# Substitutions in a minibinder against a PTS EIIA domain

A histidine on a strand, amid hydrophobic side chains and acidic loop residues, marks the binding site on the target, a PTS EIIA type-1 domain-containing protein from Actinomycetes. All structures and outcomes described here come from model predictions, not experiments.

Target: MFGLGKQKLDVLPPFAGEVVTVDQVPDPVFAQRMLGDGFAVRPAPGVTTVEVCAPIAGKLLKVFNTLHAFALEGEKGTEMLVHIGLETVELGGKGFEALAATGDVVEAGQPIIRVDLAVLREQGCELITPVVFTKAGQVSSVKVATGNVLDVDQKVCTATLA

Starting 90-residue binder: MRDFRDDFDDFRFPGDEEERERIKAAVREFAAEEFGLDDVNVYLSSQGIILPFRPDGDVSLFAPADPDDDGEIEITFLVDGTPLTLTVPR

The two are predicted to dock like this:
């Protein structure tokens, strides 16, 4: 028997920046965990481009047509959403470039979407990027390592699977 | 009294009130027909997220709205790793 009855999943940041708990996202959909528990990352001031990476290995269930978000299914049937900035659906893809496609199998840390943050800043978008578990009953808890992360291969969240 | 979340989304989701009500109705019908869920409420977010939810707080699907060129809204539901598509006229 592997494990002690609870399995854990290590989660990478989507990009370098300041890791915060999901309740710090200034939108009730994320802050009130209406989609699920997780964390968020703020890019550092002055960063003009990021490659938004897969937080876990898995299959891309959807790279949204406006490229502001993607969803994936990881091990044990986990489902995650990475939502790039806030109100960014309204940009209609402006400032985003797809690096992977719906249906692709990806590794943790693999770039999925390149973002021109200067475009997002010009439009007045919040750049905080929530990363949440979206399948009900799948995760019993998350532990978030808050603070600045420079190494995108350093885990920042550990989910305990139900 | 009305669900606070219903009042909240009327200000922020793109589109006019008629379009928002069409989206909510279509999502409820889709949930009833495809999943047999008759008690689904729908929250529309300023993030372009269409969030069907139940009063018991068990939410098993969500639908970020995608724009498309012909004036229709394509809504993708993720249900147990399977994308399902609902198209709603604007």
């Amino acid at each position: 028997m592997f494990g002690l009855g609870k399995q854990k999943l290590d989660v990478l940041p989507p990009f370098a920046g300041e890791v915060v708990t999901v309740d710090q996202v200034p939108d009730p959909v994320f802050a009130q965990r209406m989609l699920g528990d997780g964390f968020a990352v703020r890019p550092a001031p002055g960063v003009t481009t990021v490659e938004v990476c897969a937080p876990i290995a898995g299959k891309l269930l959807k790279v949204f047509n406006t490229l502001h978000a993607f969803a994936l299914e990881g091990e044990k049937g986990t489902e995650m959403l990475v939502h790039i900035g806030l109100e960014t659906v309204e940009l209609g893809g402006k400032g985003f470039e797809a690096l992977a496609a719906t249906g692709d199998v990806v590794e943790a840390g693999q770039p999925i979407i390149r973002v021109d943050l200067a475009v997002l800043r010009e439009q007045g978008c919040e750049l905080i990027t929530p990363v949440v578990f979206t399948k009900a009953g799948q995760v019993s808890s998350v532990k978030v390592a808050t603070g600045n992360v420079l190494d995108v291969d350093q885990k920042v969240c550990t989910a305990t699977l139900a | 009294m009305r669900d606070f979340r219903d009042d909240f989304d009327d200000f922020r989701f793109p589109g006019d009130e008629e379009e928002r009500e069409r989206i909510k109705a279509a999502v409820r019908e889709f949930a009833a027909e495809e999943f047999g869920l008759d008690d689904v409420n729908v929250y529309l977010s300023s993030q372009g997220i269409i969030l069907p939810f139940r009063p018991d707080g068990d939410v098993s699907l969500f639908a970020p709205a995608d724009p498309d060129d012909d004036g229709e809204i394509e809504i993708t539901f993720l249900v147990d790793g399977t994308p399902l598509t609902l198209t709603v006229p604007r």

That histidine is target His83. Each variant is built on, and compared with, the best design so far, initially the starting binder.

## p.Ser45Ile, p.Gln47Ile, p.Asp80Asn and p.Gly81Phe

With these substitutions, predicted binding is weakened. Binder Gln47, in a loop, hydrogen-bonds to target Asp27 and the Glu87 backbone, while binder Asp80 forms a salt bridge with target Lys135. Isoleucine cannot make those hydrogen bonds, and asparagine lacks the charge. The variant has no reliable pose, so the cause cannot be singled out.

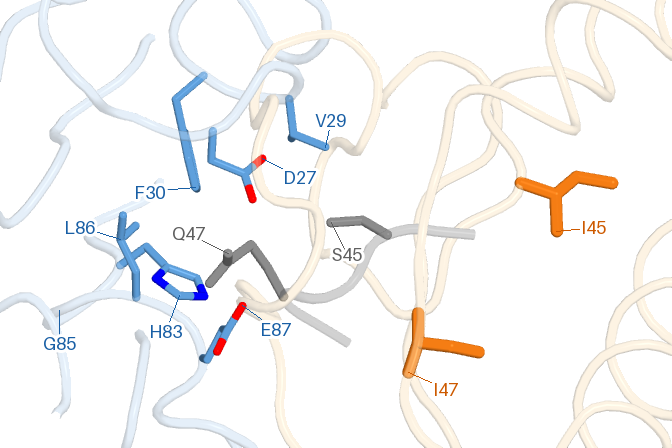
Binder p.Gln47Ile and p.Ser45Ile laid onto the earlier pose near target Asp27, Val29, His83 and Glu87, with old side chains gray, new ones orange and target residues blue. The close-ups each come from a single predicted structure, whose polar contacts are dashed; a bond that most other predictions lack is treated as absent in the text.

## p.Phe62Ile, p.Pro64Val, p.Asp66Pro and p.Pro83Asp

This variant brings essentially no predicted change and is not kept. On the binder's third strand, Ile62 retains target Leu81 and trades Leu35 and Thr134 for Phe64, which binder Val64 leaves. Binder Pro66 gives up a salt bridge to target Lys62 but rests on Val89. Elsewhere, binder Ser46 gains a hydrogen bond to target Glu87. Gains and losses may cancel.

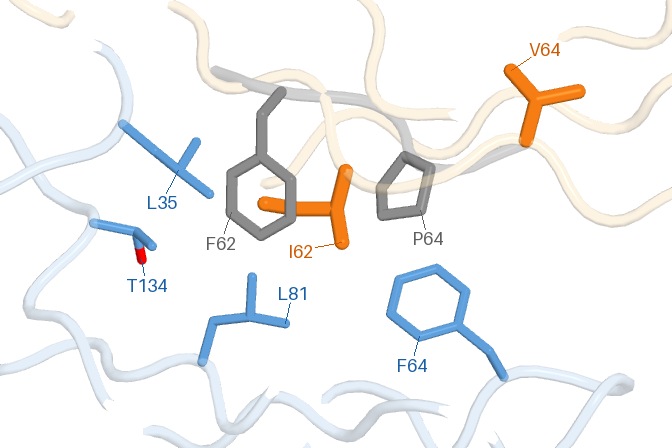
Binder p.Phe62Ile and p.Pro64Val with target Leu35, Phe64, Leu81 and Thr134.

## p.Gln47Leu

What p.Gln47Leu is predicted to do to binding is reduce it, leaving no dependable pose. Leucine is close to glutamine in size but cannot reproduce its side-chain hydrogen bonding. This isolated change suggests that the spot between target Asp27 and Glu87 needs a polar partner.

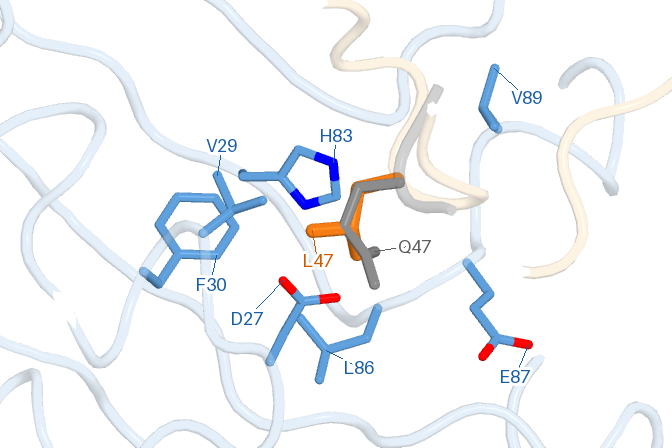
Binder p.Gln47Leu with target Asp27, His83, Leu86 and Glu87.

## p.Asp66Glu

With p.Asp66Glu, predicted binding is greatly improved. Binder Asp66, on the third strand, pairs with target Lys62. Glutamate gives up that salt bridge and instead hydrogen-bonds to the backbone of target Asn65 and Thr66 and to the Thr66 side chain, also touching Val89. The extra methylene probably lets the carboxylate reach this loop's hydrogen-bond donors. This becomes the best design so far.

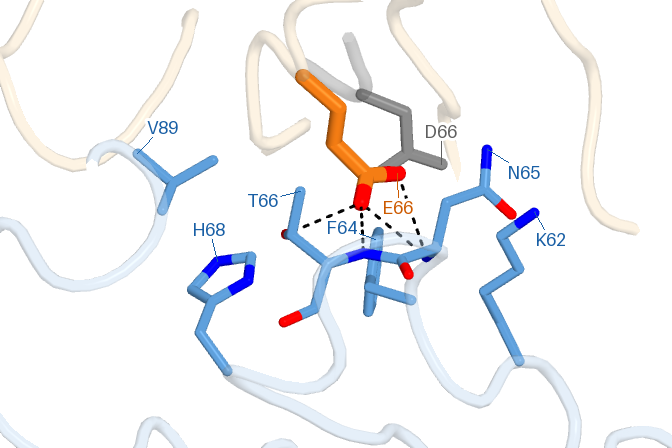
Binder p.Asp66Glu with target Lys62, Asn65, Thr66 and Val89.

## p.Phe11Val, p.Asp56Thr, p.Glu66His and p.Glu74Arg

This variant is a large predicted regression, with no trustworthy pose. It removes the Glu66 carboxylate, replaces binder Glu74, which hydrogen-bonds to target Asn65, and shrinks binder Phe11, which lies against target Asp27 and Pro28. Disrupted bonding to the Asn65 loop is a plausible but unisolated cause.

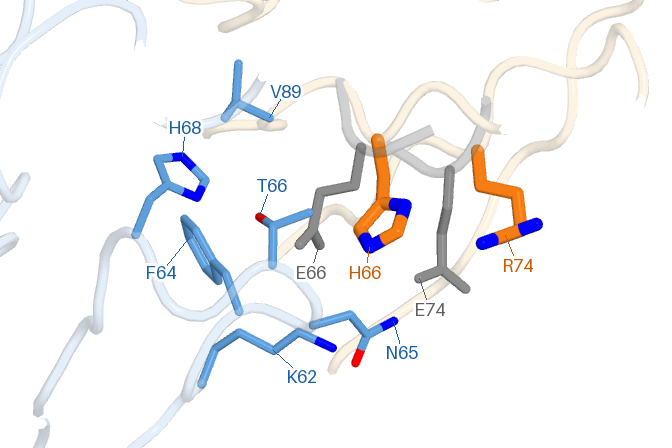
Binder p.Glu66His and p.Glu74Arg with target Lys62, Asn65 and Thr66.

## p.Phe11His, p.Phe62Trp and p.Asp80Lys

These substitutions are predicted to reduce binding sharply. The pose shifts, and binder Trp62 adds target Phe64 and Thr134 to its contacts. However, binder His11 has no steady partner, and Lys80 loses the salt bridge to target Lys135. Wider contact by one large ring does not guarantee a better design.

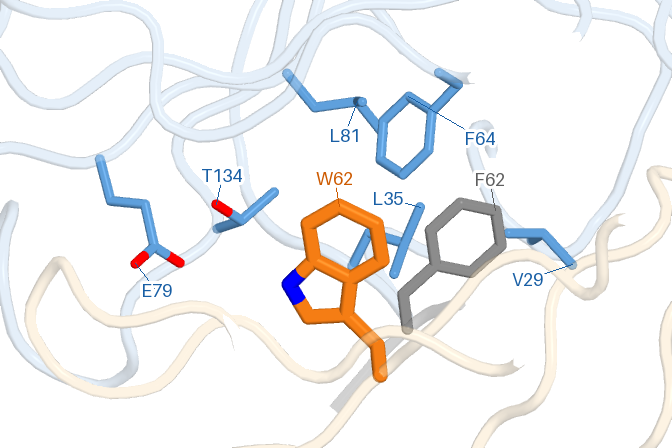
Binder p.Phe62Trp with target Leu35, Phe64, Leu81 and Thr134.

## p.Ser45Thr, p.Gln47Asn and p.Val59Leu

Predicted binding is greatly weakened, and no pose is credible. Binder Gln47, which now also hydrogen-bonds to target His83, is shortened, while binder Val59, against target Ala136, is enlarged. All three changes are chemically mild, and the earlier contacts do not explain so large a loss.

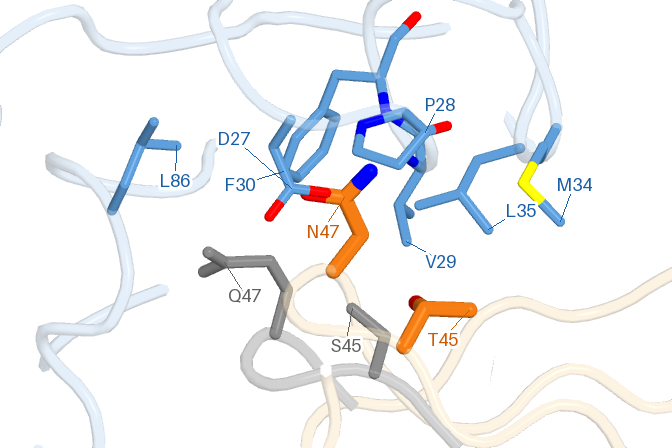
Binder p.Gln47Asn and p.Ser45Thr laid onto the earlier pose near target Asp27, Val29, Phe30 and Leu86.

## p.Arg54Pro, p.Val59Leu, p.Glu74Gln and p.Leu78Phe

This set is a large predicted regression, without a reliable pose. Binder Arg54 and Leu78 only graze the target, whereas Glu74 hydrogen-bonds to target Asn65. The lost charge at 74, a proline-constrained loop or added bulk could each contribute.

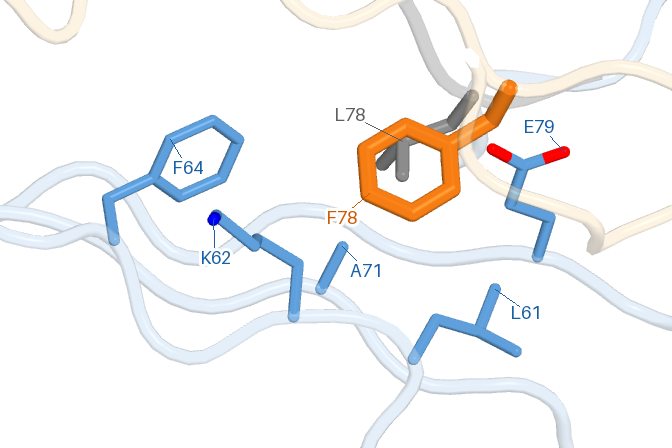
Binder p.Leu78Phe laid onto the earlier pose near target Leu61, Lys62, Ala71 and Glu79.

## p.Phe11Ile, p.Asp56Glu, p.Pro67Val and p.Glu74Asp

The predicted effect is to reduce binding greatly, and the pose is uncertain. Binder position 11 loses the ring that meets target Pro28, and the shorter Asp74 may not reach target Asn65. All three variants altering Glu74 fare badly, though none alters it alone.

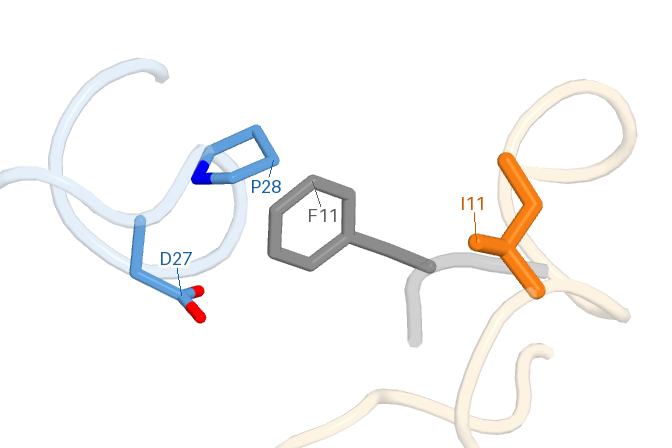
Binder p.Phe11Ile with target Asp27 and Pro28.

## p.Arg2Lys, p.Arg12Phe and p.Pro64Gln

With these substitutions, predicted binding is improved. Binder Gln64 keeps proline's contacts with target Phe64 and His68 and adds a hydrogen bond to His68. Binder Phe12 forfeits a salt bridge to target Glu87, and Lys2 makes no lasting contact. The pose shifts, bringing binder Phe13 onto target Val89 and taking binder Phe11 off Pro28. Credit cannot be divided, and all three are carried forward.

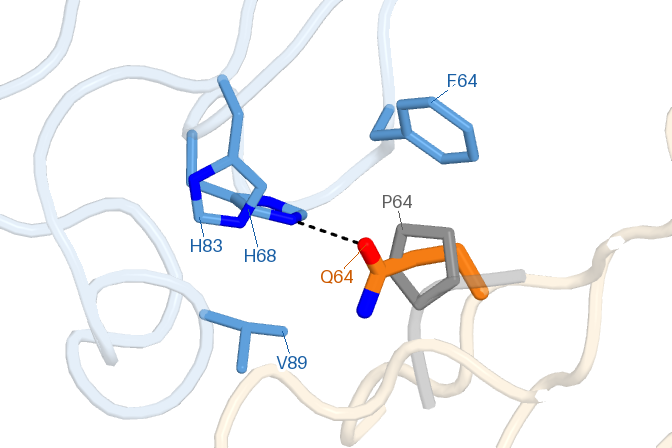
Binder p.Pro64Gln with target Phe64, His68, His83 and Val89.

## p.Tyr43Trp, p.Ser46Tyr, p.Pro67Ala and p.Pro83Met

This variant is a predicted regression. Binder Trp43 adds contact with target Val29, and Met83 with target Lys62. However, binder Tyr46 loses serine's hydrogen bond to target Asp27, Ala67 only brushes target Thr66, and binder Asp80 approaches the like-charged target Glu79. These costs may outweigh the added packing.

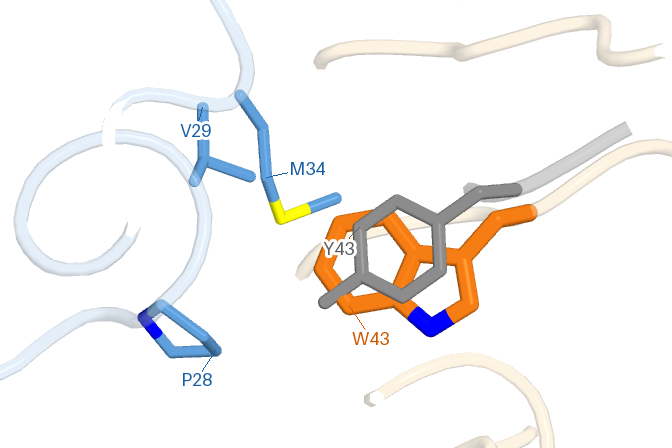
Binder p.Tyr43Trp with target Pro28, Val29 and Met34.

## p.Gln47Asn, p.Pro52Ile, p.Val59Leu and p.Gln64Met

This combination is predicted to improve binding and becomes the best design so far. Binder Asn47 preserves the hydrogen bonds to target Asp27 and the Glu87 backbone and adds one through its own backbone. Binder Met64 exchanges target His68 for Leu81 while keeping Phe64, a plausible hydrophobic match. Binder Ile52 and Leu59 make little or no contact. Asn47 and Leu59 both appeared in an earlier, much poorer variant, so their effect may depend on the surrounding sequence and pose.

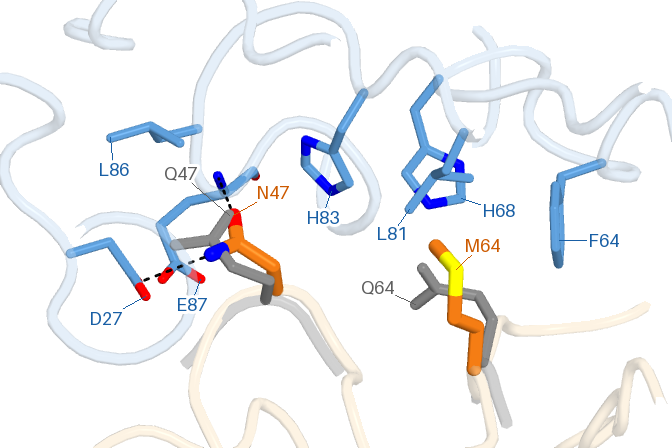
Binder p.Gln47Asn and p.Gln64Met with target Asp27, Phe64, Leu81 and Glu87.

## p.Ser45Thr

With p.Ser45Thr, predicted binding is essentially unchanged. Threonine's methyl firms up a glancing contact between the binder's first strand and target Val29, apparently too little to matter, and serine stays. The trio of Thr45, Asn47 and Leu59, unfavorable earlier, is tolerated in this background.

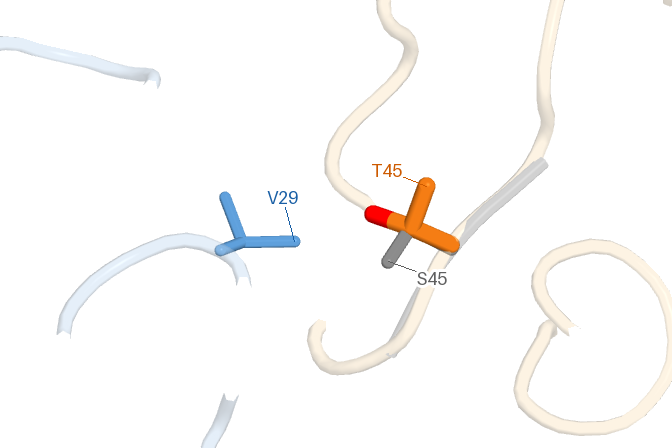
Binder p.Ser45Thr with target Val29.

## p.Phe4Leu, p.Ile23Val and p.Ile52Leu

This variant brings no appreciable predicted change and is not kept. In the binder's first helix, Leu4 retains target Gln32 and swaps Met34 for Pro28. Binder positions 23 and 52 have no steady target contact before or after.

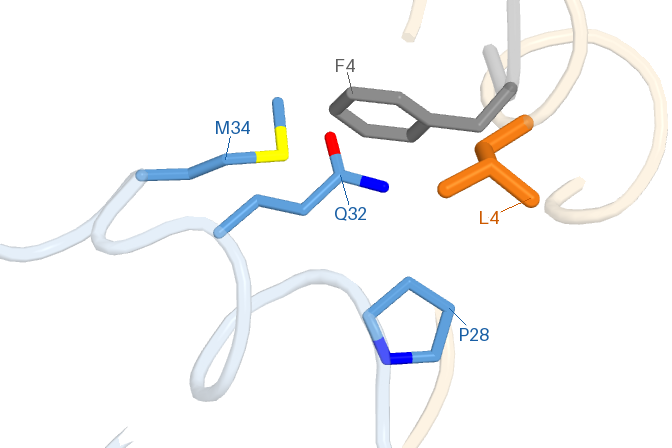
Binder p.Phe4Leu with target Pro28, Gln32 and Met34.

## p.Phe8Leu

What p.Phe8Leu does to predicted binding is essentially nothing, so phenylalanine stays. Both side chains rest on target Met34, suggesting that this helix position needs no aromatic ring.

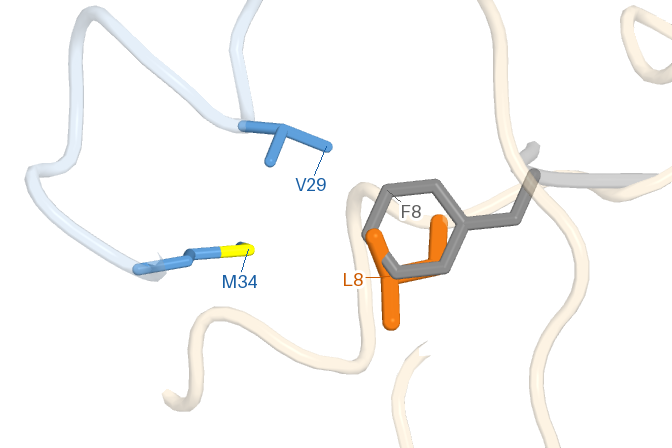
Binder p.Phe8Leu with target Val29 and Met34.

## The resulting design and the target's preferences

The best design overall carries p.Arg2Lys, p.Arg12Phe, p.Gln47Asn, p.Pro52Ile, p.Val59Leu, p.Pro64Met and p.Asp66Glu. Its predicted binding is far better than the starting binder's, with a confidently modelled interface.

Final binder: MKDFRDDFDDFFFPGDEEERERIKAAVREFAAEEFGLDDVNVYLSSNGIILIFRPDGDLSLFAMAEPDDDGEIEITFLVDGTPLTLTVPR

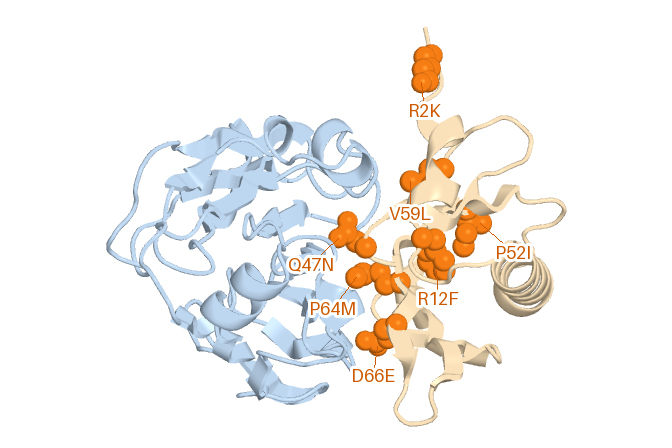
The final complex, with the target pale blue, the binder pale orange and side chains that differ from the start as orange spheres.

The predictions favor two polar anchors flanking a hydrophobic surface. One is glutamate at binder position 66, hydrogen-bonded to the target's Asn65–Thr66 loop and supported by binder Glu74 at target Lys62 and Asn65. The other is an amide at binder position 47, between target Asp27 and Glu87, alongside binder Ser46.

Between them, the models favor nonpolar side chains: binder Ile49 on target Val29, Phe30 and Leu35, binder Phe62 on target Leu35, and binder Met64 on target Phe64 and Leu81. Binder positions 4, 8, 51 and 53 cover target Met34, with leucine tolerated at 4 and 8.

The predictions argue against an aliphatic side chain at binder position 47. Less directly, since these changes came in groups, they disfavor replacing binder Glu66 or Glu74 and trading hydrogen bonds or salt bridges for aromatic bulk.